The target is PTS sugar transporter subunit IIA from Bacteria candidate phyla.

Target sequence: MDLKLADRLSPETVITNLKAREKMGAIREIAEHLVKKGLILNNEEFLRAIDNRENLESTGIGDGIAIPHAKTDAVRDLILTLAISKAGVDFEAVDGKPSHIIFMIVSPDSHKGEYIRILARLSKLVRKKGFKDRLLEARSKAEIIDVIRGLE

Starting binder sequence: MEKEIEELREVLEEIEKKFKDFGINIDFDEVIDAVKEEIEDDDDDDSEESPKDWLEIAYELLIALLGSKIKKKYREEFLELIKKMFKKLEKKLQ

Backbone model:
């Protein structure tokens, strides 16, 4: 099956001006955005699931990118969210640098296969040369989604 | 890359064997299939994916599947084991 990351994003799940400066603040800010969009069934369970995953090992993979993710029934369907921070977030990344691009993947247990396939596709995409720079140069949510569509 | 995928499979089977004593059933076929799918779905023919790159993807997928299944008190031990096995594989595939 051909899973497209761009087809899982919409203006509702793209945040272009993330304000938080550290890991849990960023995760809470993204969660608040998703709550306002009616996408989270249980905010406390949602946050707990991601915090539990982060406590295993940071998902700040370096080069300005973090990929927080979790399985939880706090969401009805798989949600892919993209948040951009100009100032950067201390995500405790492996290279010690701030994260400017944060992809969050959250899925109910019933969507395990889709969850793994999306995570694999995303992990490959963020490692492509020039991806970060092209994404940060985008000037609108539509343009951001178009960059992802062209590079995935 | 078929040889490297087979070595990843061997590592995952060893991990599965060790985890069976704790009642944890790992679906490593999902990890293998997802990694193979991304390698085969790559239209960039001039980019040979290095073993290090897809091993990082494989590791992340495995942790994503395991994170909620390991009891909290065993998590550090299991993560240390998995990291050790992946580092050993990475050196072998250099």
């Amino acid at each position: 099956m051909d899973l497209k990351l761009a087809d899982r994003l919409s203006p509702e799940t793209v945040i272009t001006n993330l304000k938080a400066r550290e890991k849990m603040g960023a995760i809470r800010e993204i969660a608040e955005h998703l709550v306002k969009k009616g996408l989270i069934l249980n905010n406390e369970e949602f946050l707990r699931a991601i915090d539990n995953r982060e406590n295993l090992e940071s998902t700040g993979i370096g080069d300005g990118i973090a990929i927080p993710h979790a399985k939880t029934d706090a969401v009805r369907d798989l949600i892919l969210t993209l948040a951009i921070s100009k100032a950067g977030v201390d995500f405790e990344a492996v290279d010690g640098k701030p994260s400017h691009i944060i992809f969050m993947i959250v899925s109910p247990d019933s969507h395990k296969g889709e969850y793994i396939r999306i995570l694999a596709r995303l992990s490959k995409l963020v490692r492509k040369k020039g991806f970060k720079d092209r994404l940060l140069e985008a000037r609108s949510k539509a343009e951001i989604i178009d960059v992802i569509r062209g590079l995935e | 890359m078929e040889k490297e995928i087979e070595e990843l499979r061997e590592v995952l089977e060893e991990i599965e064997k060790k985890f069976k004593d704790f009642g944890i059933n790992i679906d490593f076929d999902e990890v293998i299939d997802a990694v193979k799918e991304e390698i085969e779905d790559d239209d960039d023919d001039d980019s040979e994916e290095s073993p290090k790159d897809w091993l990082e993807i494989a590791y992340e997928l495995l942790i994503a599947l395991l994170g909620s299944k390991i009891k909290k008190k065993y998590r550090e031990e299991f993560l240390e084991l998995i990291k050790k096995m992946f580092k050993k594989l990475e050196k072998k595939l250099q």

All structures here are computed, and the changes in binding reflect how a structure prediction model scores each variant's interface; nothing has been measured.

### Candidate 1: Glu56 and Leu79

The mutations are aspartate in place of Glu56, on binder helix 3, and valine in place of Leu79, on helix 4. In the parent, Glu56 forms a salt bridge with the target's Arg127, and Leu79 packs against the target's Leu56. Predicted affinity is essentially unchanged, so the parent stays. Both shorter side chains keep only light contact with their old partners, while the binder's Glu30 gains a salt bridge with target Lys112, which may offset the loss.

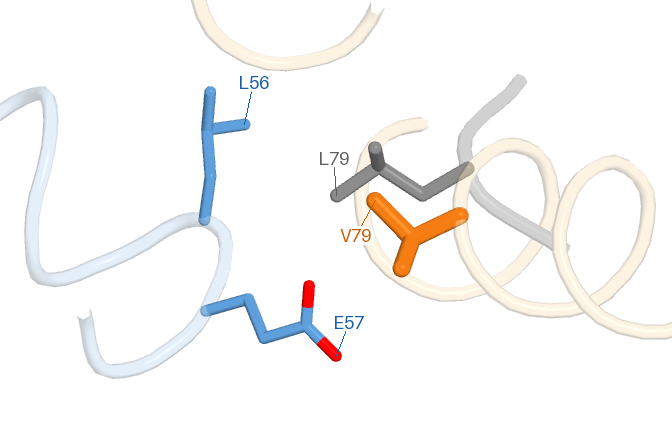
Valine in place of binder Leu79 (old side chain gray, new one orange), near target Leu56 and Glu57 (blue). Throughout, dashed lines are the polar contacts of just the one model drawn; only those that persist from model to model count as bonds in the text.

### Candidate 2: Ile32 and Gly67

Here phenylalanine replaces Ile32 on helix 2, and alanine replaces Gly67 on helix 3. Ile32 has no steady contact with the target; Gly67 only grazes the target's Leu56. The candidate is predicted to bind better and becomes the parent. Phe32 still makes no steady contact, and Ala67 lightly meets target Arg53 and Leu56. Elsewhere, binder Asp42 gains a salt bridge with target Lys124, and Leu66 now packs on Leu56. The contacts do not show which mutation matters more.

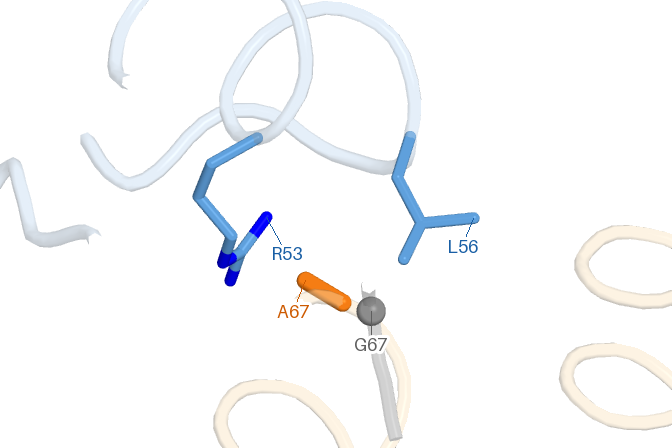
Alanine in place of binder Gly67, near target Arg53 and Leu56.

### Candidate 3: Glu30, Asp41 and Ala64

Three mutations come together: leucine in place of Glu30 (helix 2), methionine in place of Asp41 (a loop) and threonine in place of Ala64 (helix 3). Glu30 packs on target Ile116, Asp41 has no steady partner, and Ala64 lightly touches target His69, Tyr115, Ile116 and Leu119. The candidate comes out behind in the prediction, and the parent is kept. Leu30 spreads over Lys112, Gly113 and Ile116, and Thr64 hydrogen-bonds to His69. Yet binder Ala34 loses its packing on Arg117, and Glu60 its hydrogen bond to Ser123. These losses may outweigh the gains, though no single mutation can be blamed.

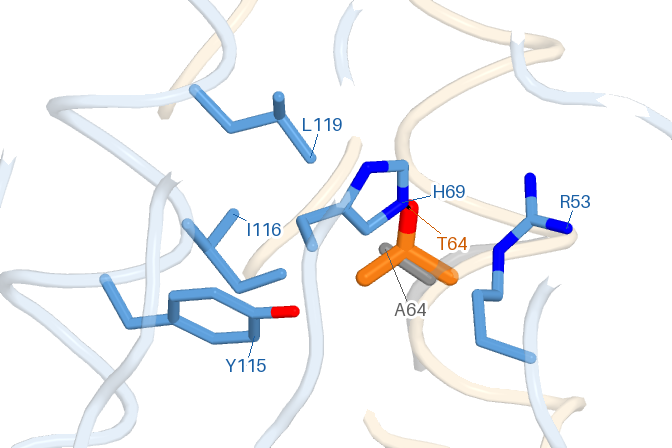
Threonine in place of binder Ala64, near target Arg53, His69, Tyr115, Ile116 and Leu119.

### Candidate 4: Asp45 and Lys83

Glutamate takes the place of Asp45, in a loop, and tyrosine that of Lys83, on helix 4. Asp45 has no steady contact, whereas Lys83 forms a salt bridge with the target's Glu57. This pair is predicted to bind worse and is not carried forward. Neither new residue holds a steady contact. Tyrosine has no positive charge to pair with Glu57, a likely part of the cost, and packing on target Leu56 by binder Ile63 and Leu66 is lost as well.

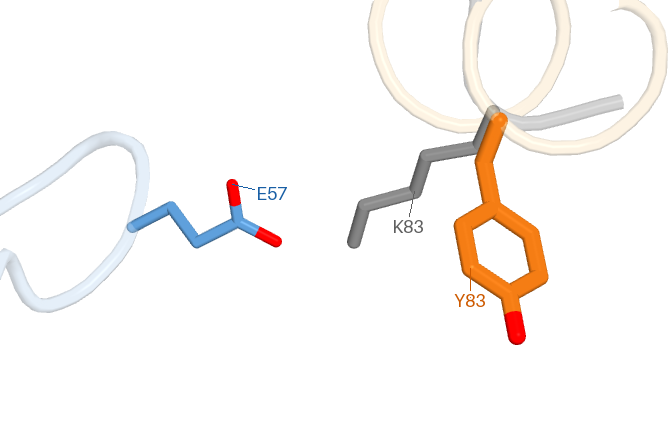
Tyrosine in place of binder Lys83, near target Glu57.

### Candidate 5: Asp41, Ala67 and Arg75

This candidate has asparagine in place of loop residue Asp41, proline in place of Ala67 on helix 3, and tyrosine in place of Arg75 on helix 4. Asp41 has no steady contact; Ala67 and Arg75 both lie lightly against target Leu56. Predicted affinity is lower, and the parent remains. Tyr75 does pack on Leu56, but Pro67 touches nothing steadily, and binder Ile63 and Leu66 come away from Leu56. Proline tends to disturb helices, which may contribute, but the three mutations are not separated.

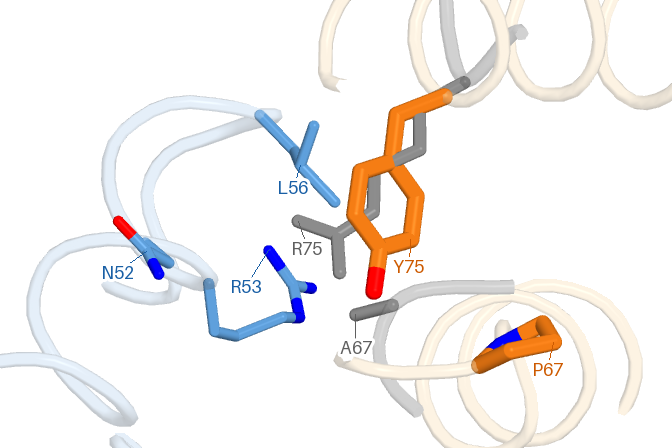
Tyrosine in place of binder Arg75 and proline in place of Ala67, near target Asn52, Arg53 and Leu56.

### Candidate 6: Glu30 and Leu79

Isoleucine replaces Glu30 on helix 2, and valine replaces Leu79 on helix 4. In the parent, Glu30 packs on target Ile116 and Leu79 on target Leu56. The prediction shows no clear change, and the parent stands. Ile30 packs on both Lys112 and Ile116, while Val79 only grazes Leu56. The wider greasy contact at position 30 may be balanced by losses elsewhere, including the salt bridge between binder Asp42 and target Lys124.

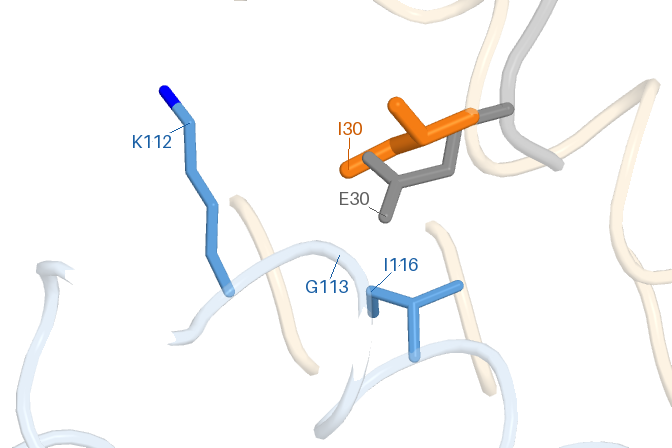
Isoleucine in place of binder Glu30, near target Lys112, Gly113 and Ile116.

### Candidate 7: Glu30, Glu48 and Glu56

Isoleucine again replaces Glu30, now with proline in place of loop residue Glu48 and aspartate in place of Glu56 on helix 3. Glu30 packs on target Ile116, Glu48 has no steady contact, and Glu56 pairs with target Arg127. The candidate comes out ahead in the prediction and is the new parent. Ile30 packs on Lys112 and Ile116, Pro48 packs on Lys124, and Asp56 keeps only a light touch on Arg127. Binder Asp46 also gains a backbone-to-backbone hydrogen bond with target Lys129. The proline may help by covering Lys124, but no variant tests it alone.

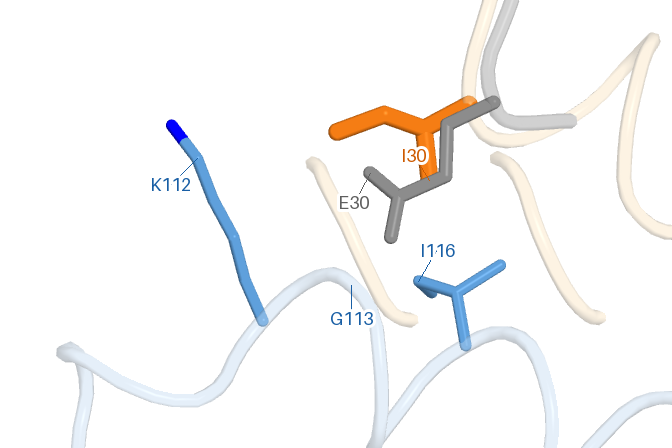
Isoleucine in place of binder Glu30, near target Lys112, Gly113 and Ile116, in candidate 7.

### Candidate 8: Asp46 and Ile63

Glycine replaces loop residue Asp46, and leucine replaces Ile63 on helix 3. Asp46 holds target Lys129 through its backbone, while Ile63 packs on target Arg53 and Leu56. Predicted affinity barely moves, and the parent is retained. Gly46 keeps the same hydrogen bond, as expected of a contact that needs no side chain. Leu63 keeps both partners and adds Glu57.

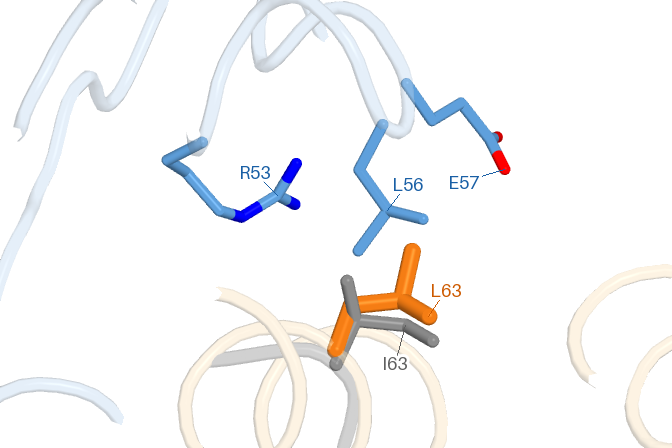
Leucine in place of binder Ile63, near target Arg53, Leu56 and Glu57.

### Candidate 9: Glu38, Asp53 and Ile57

The mutations are methionine in place of Glu38 on helix 2, and tyrosine in place of both Asp53 and Ile57 on helix 3. Glu38 packs on target Ala120, Arg121 and Lys124, forms salt bridges with the latter two, and hydrogen-bonds to Lys124 through its backbone. Asp53 grazes Arg127; Ile57 packs on Ser123 and Arg127. The candidate is predicted to bind far worse, so the parent is unchanged. Met38 keeps Ala120 and the backbone bond but cannot form the salt bridges. Both tyrosines pack on Arg127, which evidently does not compensate.

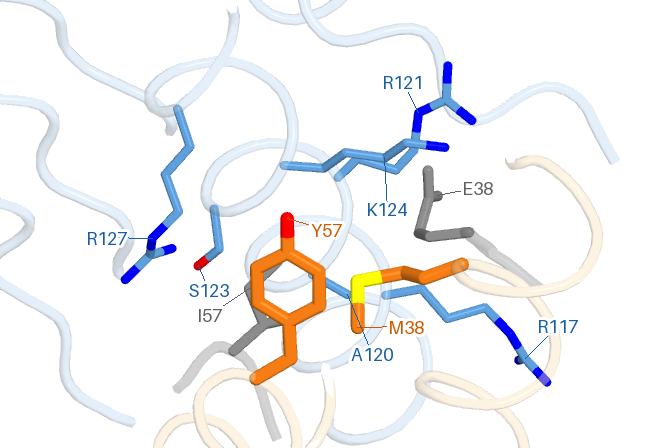
Methionine in place of binder Glu38 and tyrosine in place of Ile57, near target Arg117, Ala120, Arg121, Ser123, Lys124 and Arg127.

### Candidate 10: Leu61 and Ile63

Both mutations lie on helix 3: isoleucine in place of Leu61 and glutamine in place of Ile63. Leu61 packs on target Ile116, Leu119 and Ala120; Ile63 packs on Arg53 and Leu56. Predicted affinity is lower, and the parent holds. Ile61 keeps all its partners, and Gln63 even adds Glu57. Glutamine's polarity may suit Leu56 poorly, but the contacts alone do not settle it.

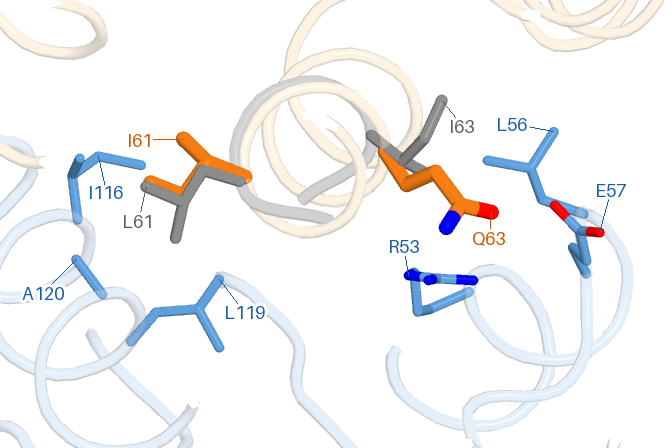
Isoleucine in place of binder Leu61 and glutamine in place of Ile63, near target Arg53, Leu56, Glu57, Ile116, Leu119 and Ala120.

### Candidate 11: Ser47 and Ile63

Aspartate replaces loop residue Ser47, alongside leucine in place of Ile63 on helix 3. Ser47 lightly touches target Lys124 and Lys128, and Ile63 packs on Arg53 and Leu56. No clear change in binding is predicted, and the parent is kept. Asp47 forms salt bridges with both lysines, as its charge allows, and Leu63 adds Glu57, yet these gains bring no visible overall benefit.

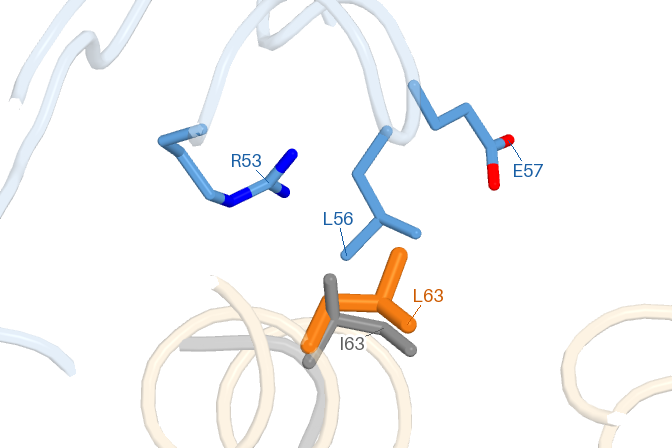
Leucine in place of binder Ile63, near target Arg53, Leu56 and Glu57, in candidate 11.

### Candidate 12: Asp41 and Glu60

Glutamate stands in place of loop residue Asp41, and isoleucine in place of Glu60 on helix 3. Asp41 now forms a salt bridge with target Arg121; Glu60 hydrogen-bonds to Ser123 and pairs with Arg127. The prediction is about level with the parent, which remains. Glu41, still acidic, keeps its salt bridge. Ile60 gives up both polar contacts but packs on target Ile67 and Leu119, a plausible exchange of one kind of contact for another.

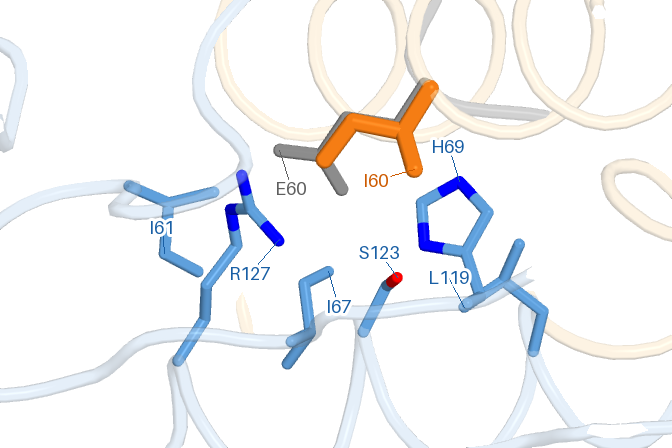
Isoleucine in place of binder Glu60, near target Ile61, Ile67, His69, Leu119, Ser123 and Arg127.

### Candidate 13: Glu60 and Leu61

Histidine replaces two neighbors on helix 3, Glu60 and Leu61. Glu60 contacts target Ser123 and Arg127, while Leu61 packs on Ile116, Leu119 and Ala120. The candidate is predicted to bind far worse, and the parent stays. The model no longer places the interface reliably, so new contacts cannot be read. Polar histidine is probably a poor substitute for leucine against these greasy residues, though the two mutations are not tested apart.

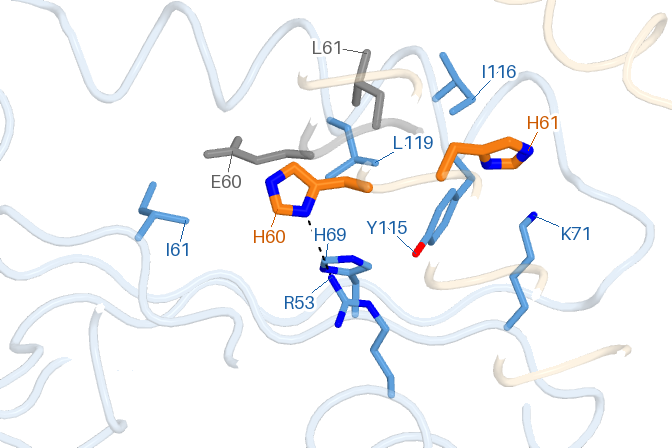
Histidine in place of binder Leu61 and Glu60, near target Arg53, Ile61, His69, Lys71, Tyr115, Ile116 and Leu119.

### Candidate 14: Asp41, Leu61 and Ala64

Glutamate replaces loop residue Asp41, with phenylalanine in place of Leu61 and valine in place of Ala64, both on helix 3. Asp41 pairs with target Arg121, Leu61 packs on Ile116, Leu119 and Ala120, and Ala64 packs on His69 and Tyr115. Predicted affinity is much lower, and the parent is not replaced. The binder shifts on the target: Glu41 loses Arg121, Phe61 moves to Lys112, Tyr115 and Ile116, and binder Glu38 loses Lys124. The larger side chains at 61 and 64 may be hard to fit.

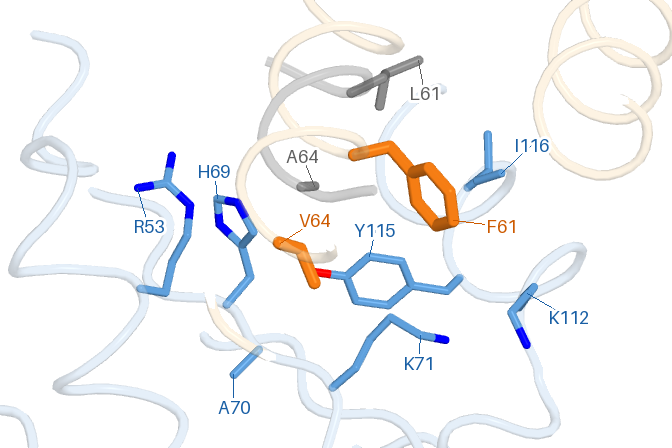
Valine in place of binder Ala64 and phenylalanine in place of Leu61, near target Arg53, His69, Ala70, Lys71, Lys112, Tyr115 and Ile116.

### Candidate 15: Glu38 and Arg75

Glutamine replaces Glu38 on helix 2, and isoleucine replaces Arg75 on helix 4. Glu38 packs on target Ala120, Arg121 and Lys124, with salt bridges to the last two and a backbone hydrogen bond to Lys124. Arg75 packs on Leu56. The candidate is predicted to bind better and becomes the parent. Gln38 loses the salt bridges but keeps the packing and the backbone bond; Ile75 still packs on Leu56, joined by binder Lys72. A greasy residue may suit Leu56 better than a charged one, but the gain cannot be assigned to either mutation.

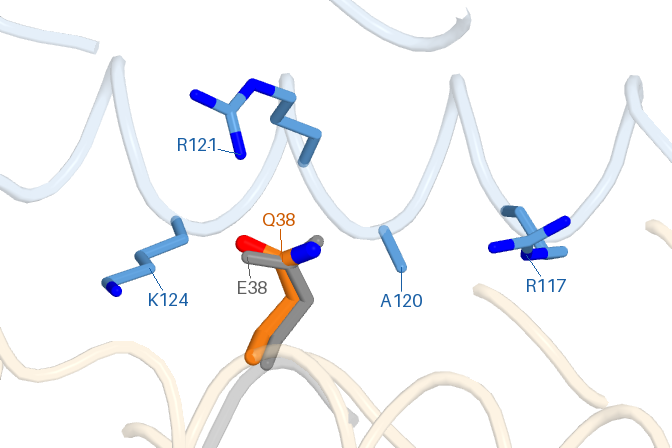
Glutamine in place of binder Glu38, near target Arg117, Ala120, Arg121 and Lys124.

### Candidate 16: Ala34, Ala64 and Lys72

The mutations are leucine in place of Ala34 (helix 2), phenylalanine in place of Ala64 (helix 3) and histidine in place of Lys72 (helix 4). Ala34 packs on target Arg117, Ala64 lightly touches His69, Tyr115, Ile116 and Leu119, and Lys72 packs on Leu56. The candidate falls far behind in the prediction, and the parent is kept. Its interface is not modelled reliably, so there are no contacts to interpret. Crowding by the larger residues at 34 and 64 is one possible reason.

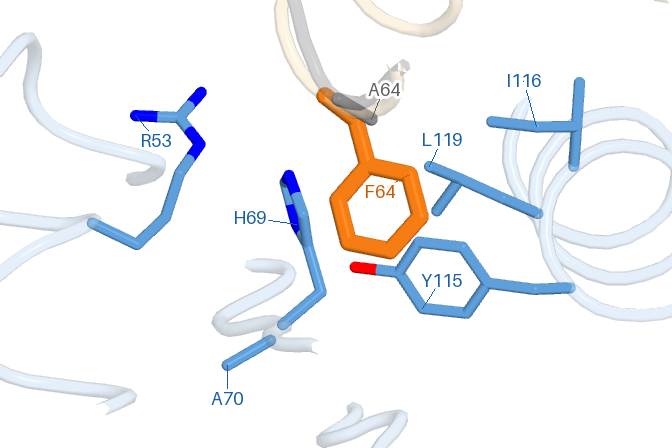
Phenylalanine in place of binder Ala64, laid onto the parent's pose, near target Arg53, His69, Ala70, Tyr115, Ile116 and Leu119.

### The final design and what the target wants

Candidate 15 is the overall best, and is predicted to bind far better than the starting design. It carries Ile30, Phe32, Gln38, Pro48, Asp56, Ala67 and Ile75.

Final binder sequence: MEKEIEELREVLEEIEKKFKDFGINIDFDIVFDAVKEQIEDDDDDDSPESPKDWLDIAYELLIALLASKIKKKYIEEFLELIKKMFKKLEKKLQ

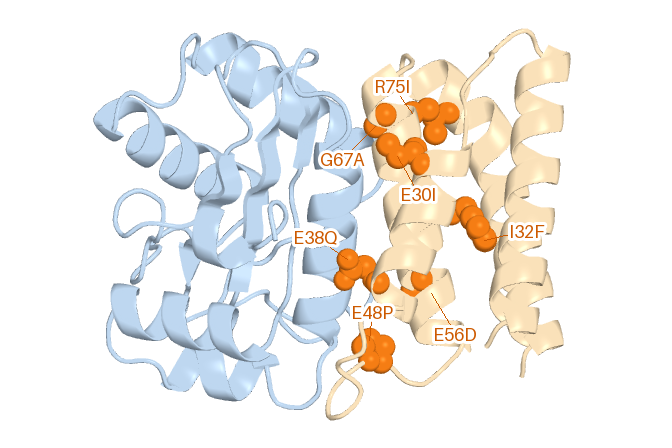
The whole final complex, with the target in pale blue, the binder in pale orange, and side chains that differ from the start as orange spheres.

The predictions favor a binder whose helix 3 lays Leu61 against target Ile116, Leu119 and Ala120. Isoleucine, phenylalanine and histidine at 61 all appear in candidates that fall behind, always with other mutations. Small alanines seem preferable at 64, where every larger replacement accompanies a loss, and perhaps at 34.

Around target Arg117, Arg121 and Lys124, the modelled interface uses acidic Glu37 and Asp41, with glutamine at 38. Methionine at 38 appears in a much weaker candidate, so polarity may matter there more than full charge. More acid is not automatically better: Asp47 gains salt bridges without a clear predicted benefit.

Near target Leu56 and Glu57, the predictions favor isoleucine at 75 and lysine at 83, where tyrosine loses the charge pair. Isoleucine or leucine both serve at 63; glutamine looks less suitable. Proline at 67 is best avoided, while proline at 48 belongs to an improved candidate. Because most mutations were tested together, these are leads to test singly, and whether the design truly binds remains unknown.